# Mutations in a helical minibinder against the arginine repressor

The target is the arginine repressor from Bacillota, a DNA-binding protein that regulates arginine metabolism.

Target sequence: MKEQRQARILEIIARFEVETQEELAEYLDLAGFKTTQATVSRDIKELGLIKIVGRSGRQIYTQAPSSGGDSLADRLVRILRNAVLNIDFTSNLIVLKTFSGGGNAAAAALDSLQLPGVMGTIAGDDTVLIIVKDANETAPLVDRLSQMLNR

The binder is a 76-residue miniprotein with three helices and this starting sequence: STMPERMAVYFDKMAQQFENHVRNDKDKQKKIEFLQIFQSFMLQFLDIFKNGDEKIYQKEFALYKKKRKIMLELIQ

Predicted structure:
Amino acid sequence: MKEQRQARILEIIARFEVETQEELAEYLDLAGFKTTQATVSRDIKELGLIKIVGRSGRQIYTQAPSSGGDSLADRLVRILRNAVLNIDFTSNLIVLKTFSGGGNAAAAALDSLQLPGVMGTIAGDDTVLIIVKDANETAPLVDRLSQMLNR
Amino acid sequence: STMPERMAVYFDKMAQQFENHVRNDKDKQKKIEFLQIFQSFMLQFLDIFKNGDEKIYQKEFALYKKKRKIMLELIQ
């Protein structure tokens, strides 16, 4: 009963944009599950449901992301790939241009990857500056980054 | 500092930058797009926090909800 009800909740939110607990309770009632507000609220917490902005601009319930089969490194590279538009370098410096607002997302991924030879990073709104310890290692690091980002 | 702690610093800065973009852009559809991009990055980072540090996960999830609320209000 609880397991079947919670499975139905996941089906409902996958198919429909559900904004409120009341709407969720209505869908459950139509599906033959009589519920209370307390039961629906508990189910939301137990299922780890979160609200996100849907395609319509409305806040809807969805299931929180779970740890999949991807490694931490694969997830970090994906974040970096999604944010970075361009890679360039000079001397000891690598310049990443990012999507507007994406600079800190890229920097978070870079810092977490712990790339050898990096002294540090500075992020702006759309730019990440990577400081390389040895100028002779800048071009190889750019090649590695380019390969990670499918460039 | 630990990796989740360092990531949280960048996450907090990112969240503020996206709020600024939503606040400053005049086009409602672009505001929605900024919020959706923020949401996409946030969910990826929260997944990492959840596996790395539960206390940081709870803190940054609360920040996500707060920023989402502010940005939705700015879109109105």

The site on the target has three parts. One is a strand running from I50 to G54, with Q59 nearby. The second is a helix carrying L72, R75 and I79, preceded by a loop containing P65 and S67. The third is a helix carrying N104, A105, A108 and D111, along with the loop from F99 to G101.

In the starting design, binder helix 1 lies along the target's N104 helix, helix 2 reaches all three parts, and helix 3 meets the strand. Every structure and binding outcome here comes from prediction, and none from measurement. Each variant is compared with the template, the best design up to that point.

## N51->D

This mutation leaves predicted binding essentially unchanged. Binder N51, in helix 2, forms a hydrogen bond with target S67. Aspartate keeps that bond, sits against the serine and adds a salt bridge to target R75. The charges are complementary, but the cost of stripping water from them may cancel the benefit. The starting design remains the template.

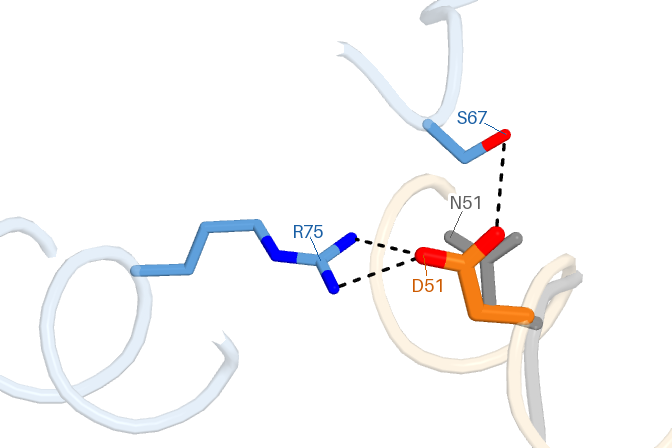
Binder N51->D beside target S67 and R75, with the old side chain in gray, the new one in orange and target residues in blue. These views use one predicted model apiece and draw its polar contacts as dashes; the text goes by what most predictions agree on, which may be fewer bonds.

## Y10->M + R68->Q

The double variant is expected to be a weaker binder. In the template, Y10 of helix 1 covers target N104, A107, A108 and D111. Binder R68, in helix 3, lies against target K51 and V53 and forms hydrogen bonds with the K51 backbone and with Q59.

The variant cannot be placed reliably on the target, so its new contacts are unknown. The loss could stem from removing the aromatic ring, the long cationic side chain or both. Neither mutation is kept.

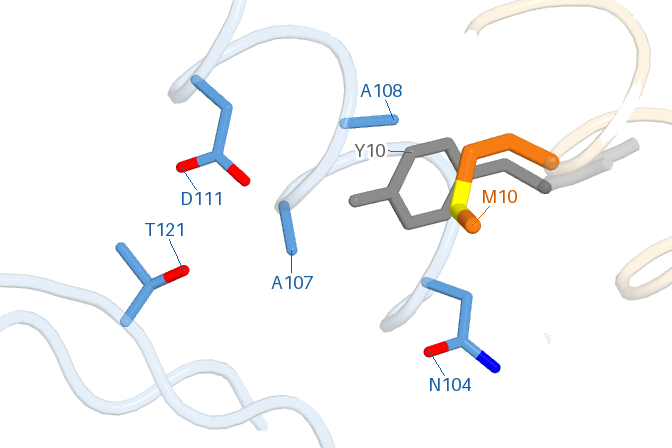
Binder Y10->M with target N104, A107, A108, D111 and T121.

## L43->I

Exchanging leucine for its isomer is computed to be neutral. Both side chains extend from binder helix 2 to target I50 and P65. This nonpolar patch appears to accept either branching pattern at the same volume. The template keeps L43.

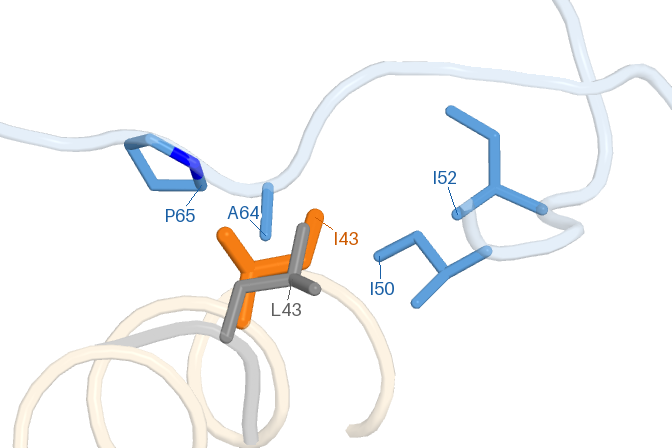
Binder L43->I with target I50, I52, A64 and P65.

## R68->E

Reversing the charge at binder position 68 gives a predicted loss. Arginine donates a hydrogen bond to the backbone of target K51 and also bonds to Q59. Glutamate is shorter and has no equivalent donor, and the variant has no dependable bound model. Since this mutation stands alone, it suggests that the reach, donor groups or charge of arginine matter at the strand. R68 stays.

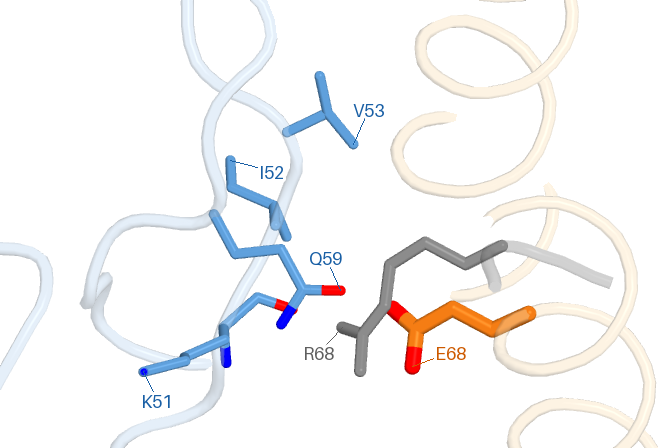
Binder R68->E with target K51, I52, V53 and Q59.

## K13->E

This charge reversal in helix 1 is computed to be unfavorable. Binder K13 rests against target N104, whereas the glutamate variant's position on the target is uncertain. The lysine has no salt bridge to the target to lose, so its contacts explain little. One possibility is that a negative charge is poorly suited to a helix that faces target D111 and D125. The template is unchanged.

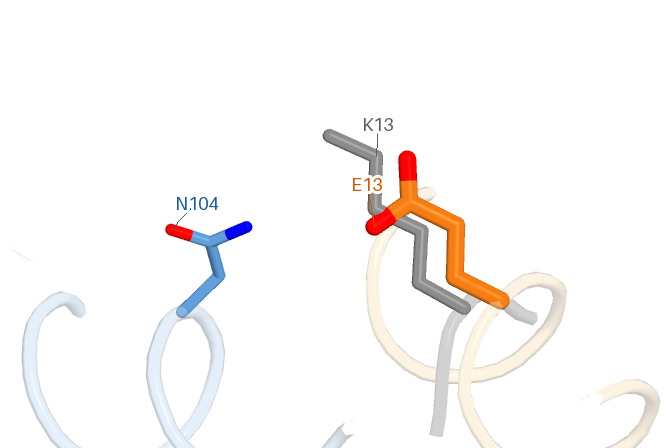
Binder K13->E beside target N104.

## G52->L

The result is a large predicted gain. Binder G52, in helix 2, has no persistent contact with the target, and the new leucine only grazes target L72. Elsewhere, binder F41 comes against target F99, while hydrogen bonds from binder N51, Y64 and R68 to target S67, K51 and Q59, respectively, disappear.

These changes do not account for so large an effect. Glycine is flexible and tends to destabilize helices, whereas leucine favors them, so the mutation may steady the helix that supplies much of the interface. G52->L enters the template.

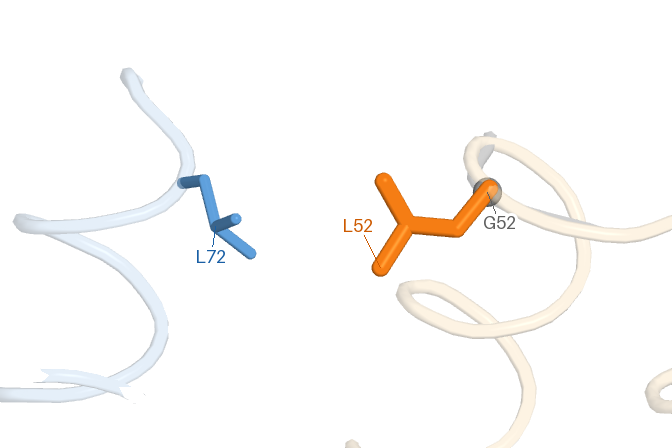
Binder G52->L beside target L72.

## F18->D + F61->A

This variant is expected to be a much weaker binder. F18 of binder helix 1 lies on target G101, where the lack of a side chain lets a flat ring approach the backbone. Aspartate gives up that contact and only brushes target S100. In helix 3, binder F61 has a marginal contact with target I50 that alanine does not maintain.

Further along helix 1, binder R6 loses its salt bridge to target D111, and binder Y10 leaves A107 and D111. New contacts from binder I48 to target I79 and from binder R68 to target Q59 do not compensate. Helix 1 may be seated less well, but the contributions of the two mutations cannot be separated. Both phenylalanines are retained.

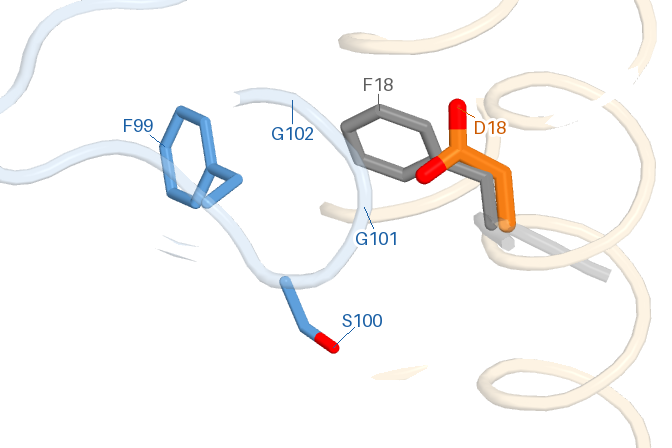
Binder F18->D with target F99, S100, G101 and G102.

## F11->V

A smaller hydrophobic residue at binder position 11 is computed to be favorable. The phenylalanine, in helix 1, makes no lasting contact with the target, and valine just reaches target A108. Target N104 gains a contact with binder M14 and loses one with binder Y10, while binder I37 and F41 move off target F99.

The direct contact seems too slight to explain the gain. Removing a bulky ring may let helix 1 settle differently against its neighboring helices or the target. The template now carries F11->V + G52->L.

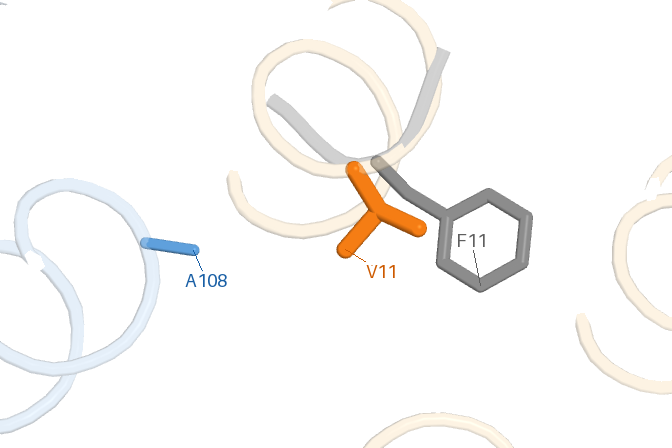
Binder F11->V beside target A108.

## N51->D on the F11->V + G52->L template

Predicted binding is again about the same with this mutation. Binder N51 now makes only glancing contact with target S67 and R75, and aspartate forms a salt bridge with R75. Binder I37 and F41 also return to target F99. On two different templates, then, adding this ion pair brings no clear advantage, and the mutation is not carried forward here.

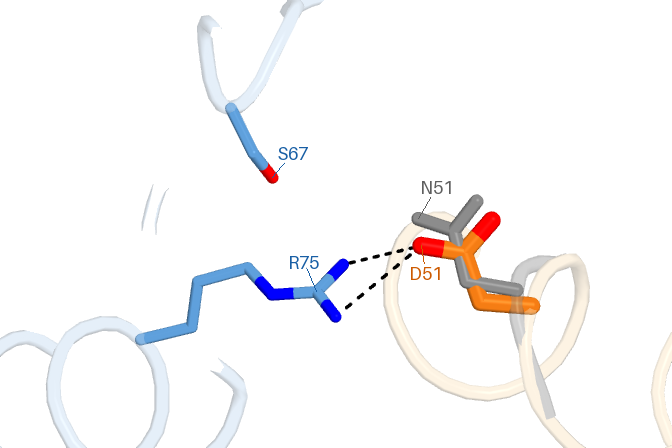
Binder N51->D with target S67 and R75.

## Q44->Y

A large predicted loss follows from this mutation. Binder Q44, in the middle of helix 2, sits against target I79. With tyrosine there, no reliable arrangement of the complex emerges. A rigid ring may be too bulky for a place where the two helices meet and a flexible glutamine fits. Q44 is retained.

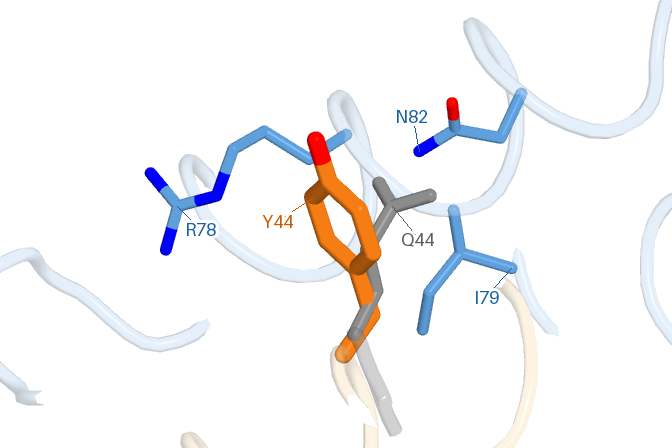
Binder Q44->Y with target R78, I79 and N82.

## F45->M

The substitution is computed to be strongly unfavorable. Binder F45 spans two target helices, touching I79 on one and A105 and A108 on the other. The small alanines plausibly leave a hollow that a broad ring fills well. Methionine is also hydrophobic, but it is narrower and more flexible, and the variant does not settle into a well-defined complex. Shape therefore appears to matter here as well as hydrophobicity, and F45 stays.

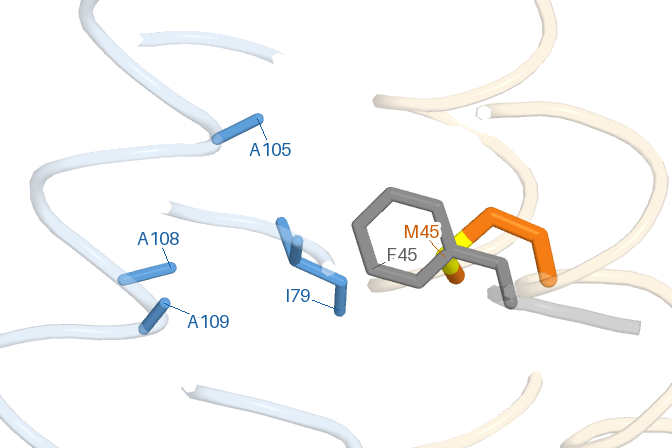
Binder F45->M with target I79, A105, A108 and A109.

## I37->R + N51->D

With both mutations, the design is expected to be a stronger binder. Binder I37 has no stable target contact in the template, whereas arginine lies against target F99. Its long chain and flat, cationic end are well suited to an aromatic partner. Further along helix 2, binder D51 forms the salt bridge to target R75, and binder I48 gains a contact with target L76.

Because N51->D alone is neutral on this same template, the gain appears to require I37->R. Whether the arginine also needs the aspartate is untested. Both mutations join the template.

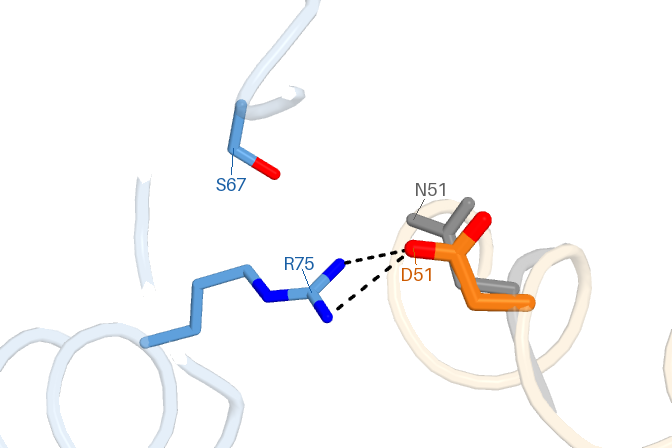
Binder N51->D next to target S67 and R75.

## L72->V

Shortening binder L72 produces a predicted loss. This helix 3 leucine touches target V53 and Q59, while valine reaches only Q59. A new contact between binder F61 and target I50 does not make up the difference. Valine's short, beta-branched side chain may cover the strand less well or suit the binder helix less well, so the missing V53 contact need not be the cause. The template keeps leucine.

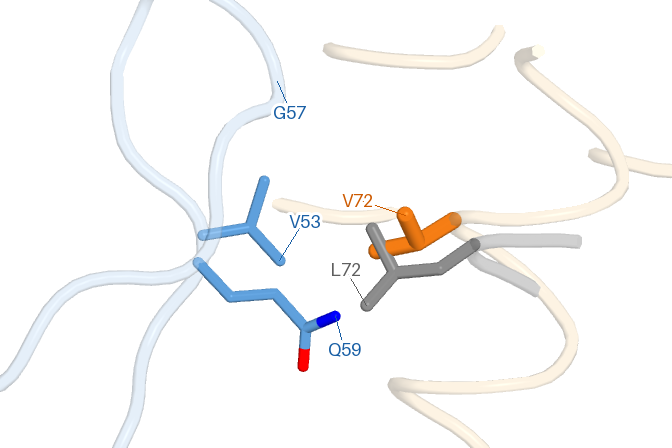
Binder L72->V with target V53, G57 and Q59.

## F45->P + D47->L

This pair is computed to be highly unfavorable. In the template, binder F45 contacts target I79, A105 and A108, and binder D47 lies against target S67 and pairs with R75. The variant yields no trustworthy bound structure.

Proline removes the ring and is likely to distort helix 2, since it lacks the backbone NH needed for helical hydrogen bonding. Leucine cannot form the salt bridge. The F45->M result suggests that losing the ring could be enough, which leaves the effect of D47->L unresolved. Neither mutation is adopted.

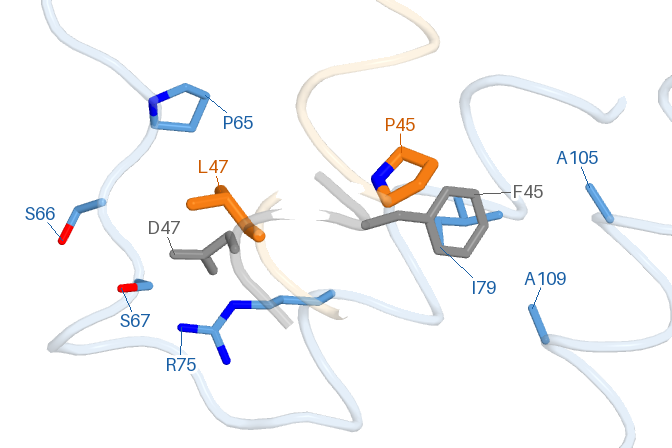
Binder F45->P + D47->L with target residues including S67, R75, I79 and A105.

## Y10->E + L72->K

Together, these mutations make no appreciable difference to predicted binding. Binder Y10 covers target A107, A108 and D111. Glutamate keeps the A108 contact and forms a hydrogen bond with target N104, but puts a negative charge near D111. Binder K72 touches target Q59 and no longer V53. The salt bridge from binder R6 to target D111 is lost, as is the contact from binder I32 to target G57.

Lysine and valine at binder position 72 both give up V53, yet the variants fare differently. Lysine's length and better fit to a helix may matter, or the new bond to N104 may offset a cost. The template stays as it is.

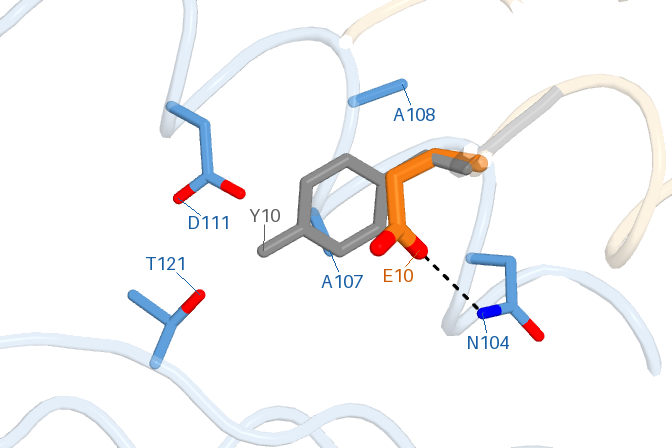
Binder Y10->E with target N104, A107, A108, D111 and T121.

## Q17->S

The serine variant is expected to be a far weaker binder. Binder Q17 reaches from helix 1 to form a hydrogen bond with target N104. Serine is also polar but is probably too short to span that distance, although the variant's binding geometry is too uncertain to confirm this. Q17 is kept.

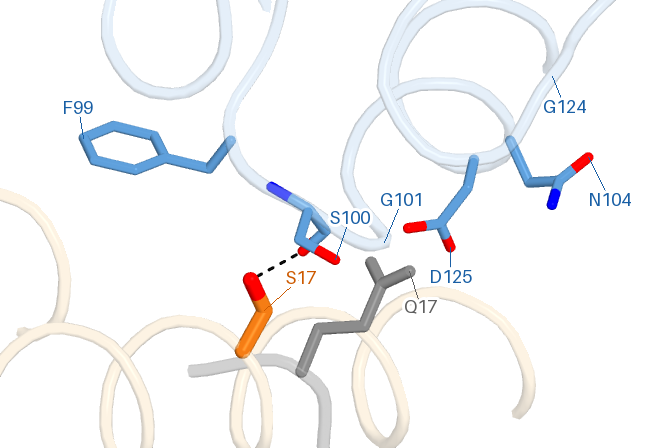
Binder Q17->S with target N104 and the loop residues F99, S100, G101, G124 and D125.

## F11->V + I37->R + N51->D + G52->L

The best design in the series carries these four mutations and is expected to be a much stronger binder than the starting design. Its interface is predicted with confidence.

Final sequence: STMPERMAVYVDKMAQQFENHVRNDKDKQKKIEFLQRFQSFMLQFLDIFKDLDEKIYQKEFALYKKKRKIMLELIQ

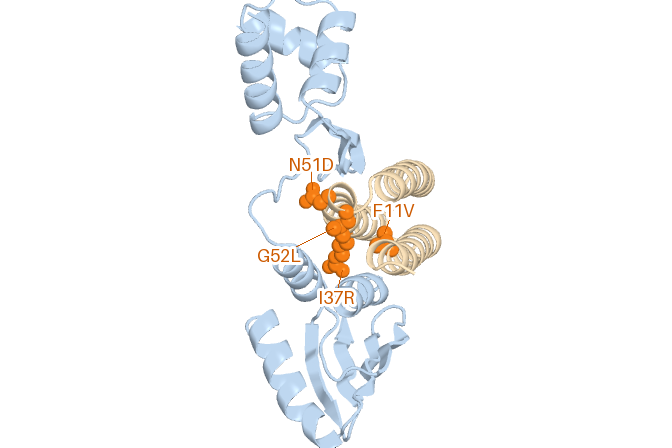
The final complex, with the target in pale blue, the binder in pale orange and the side chains that differ from the start as orange spheres.

## What the predictions favor against this target

The predictions favor a well-formed helix 2 at the center of the interface. Binder F45 supplies an aromatic ring between target I79, A105 and A108, flanked by binder F41 and I48, and position 44 prefers glutamine to the bulkier tyrosine. Either leucine or isoleucine serves at binder position 43. Binder R37 against target F99 is favored in combination with D51 near target R75, although that salt bridge alone is neutral.

On either side, long polar side chains are preferred: binder Q17 and K13 at target N104, and binder R68 at the backbone of target K51. Binder position 72 favors leucine over valine, while lysine there is tolerated together with glutamate at position 10. Residues with little target contact also count, with leucine favored over glycine at binder position 52 and valine over phenylalanine at 11, possibly through helix stability and seating.

The predictions argue against acidic residues at binder positions 13 and 68, a short side chain at 17, tyrosine at 44, loss of the ring at 45, and the combined change F18->D + F61->A.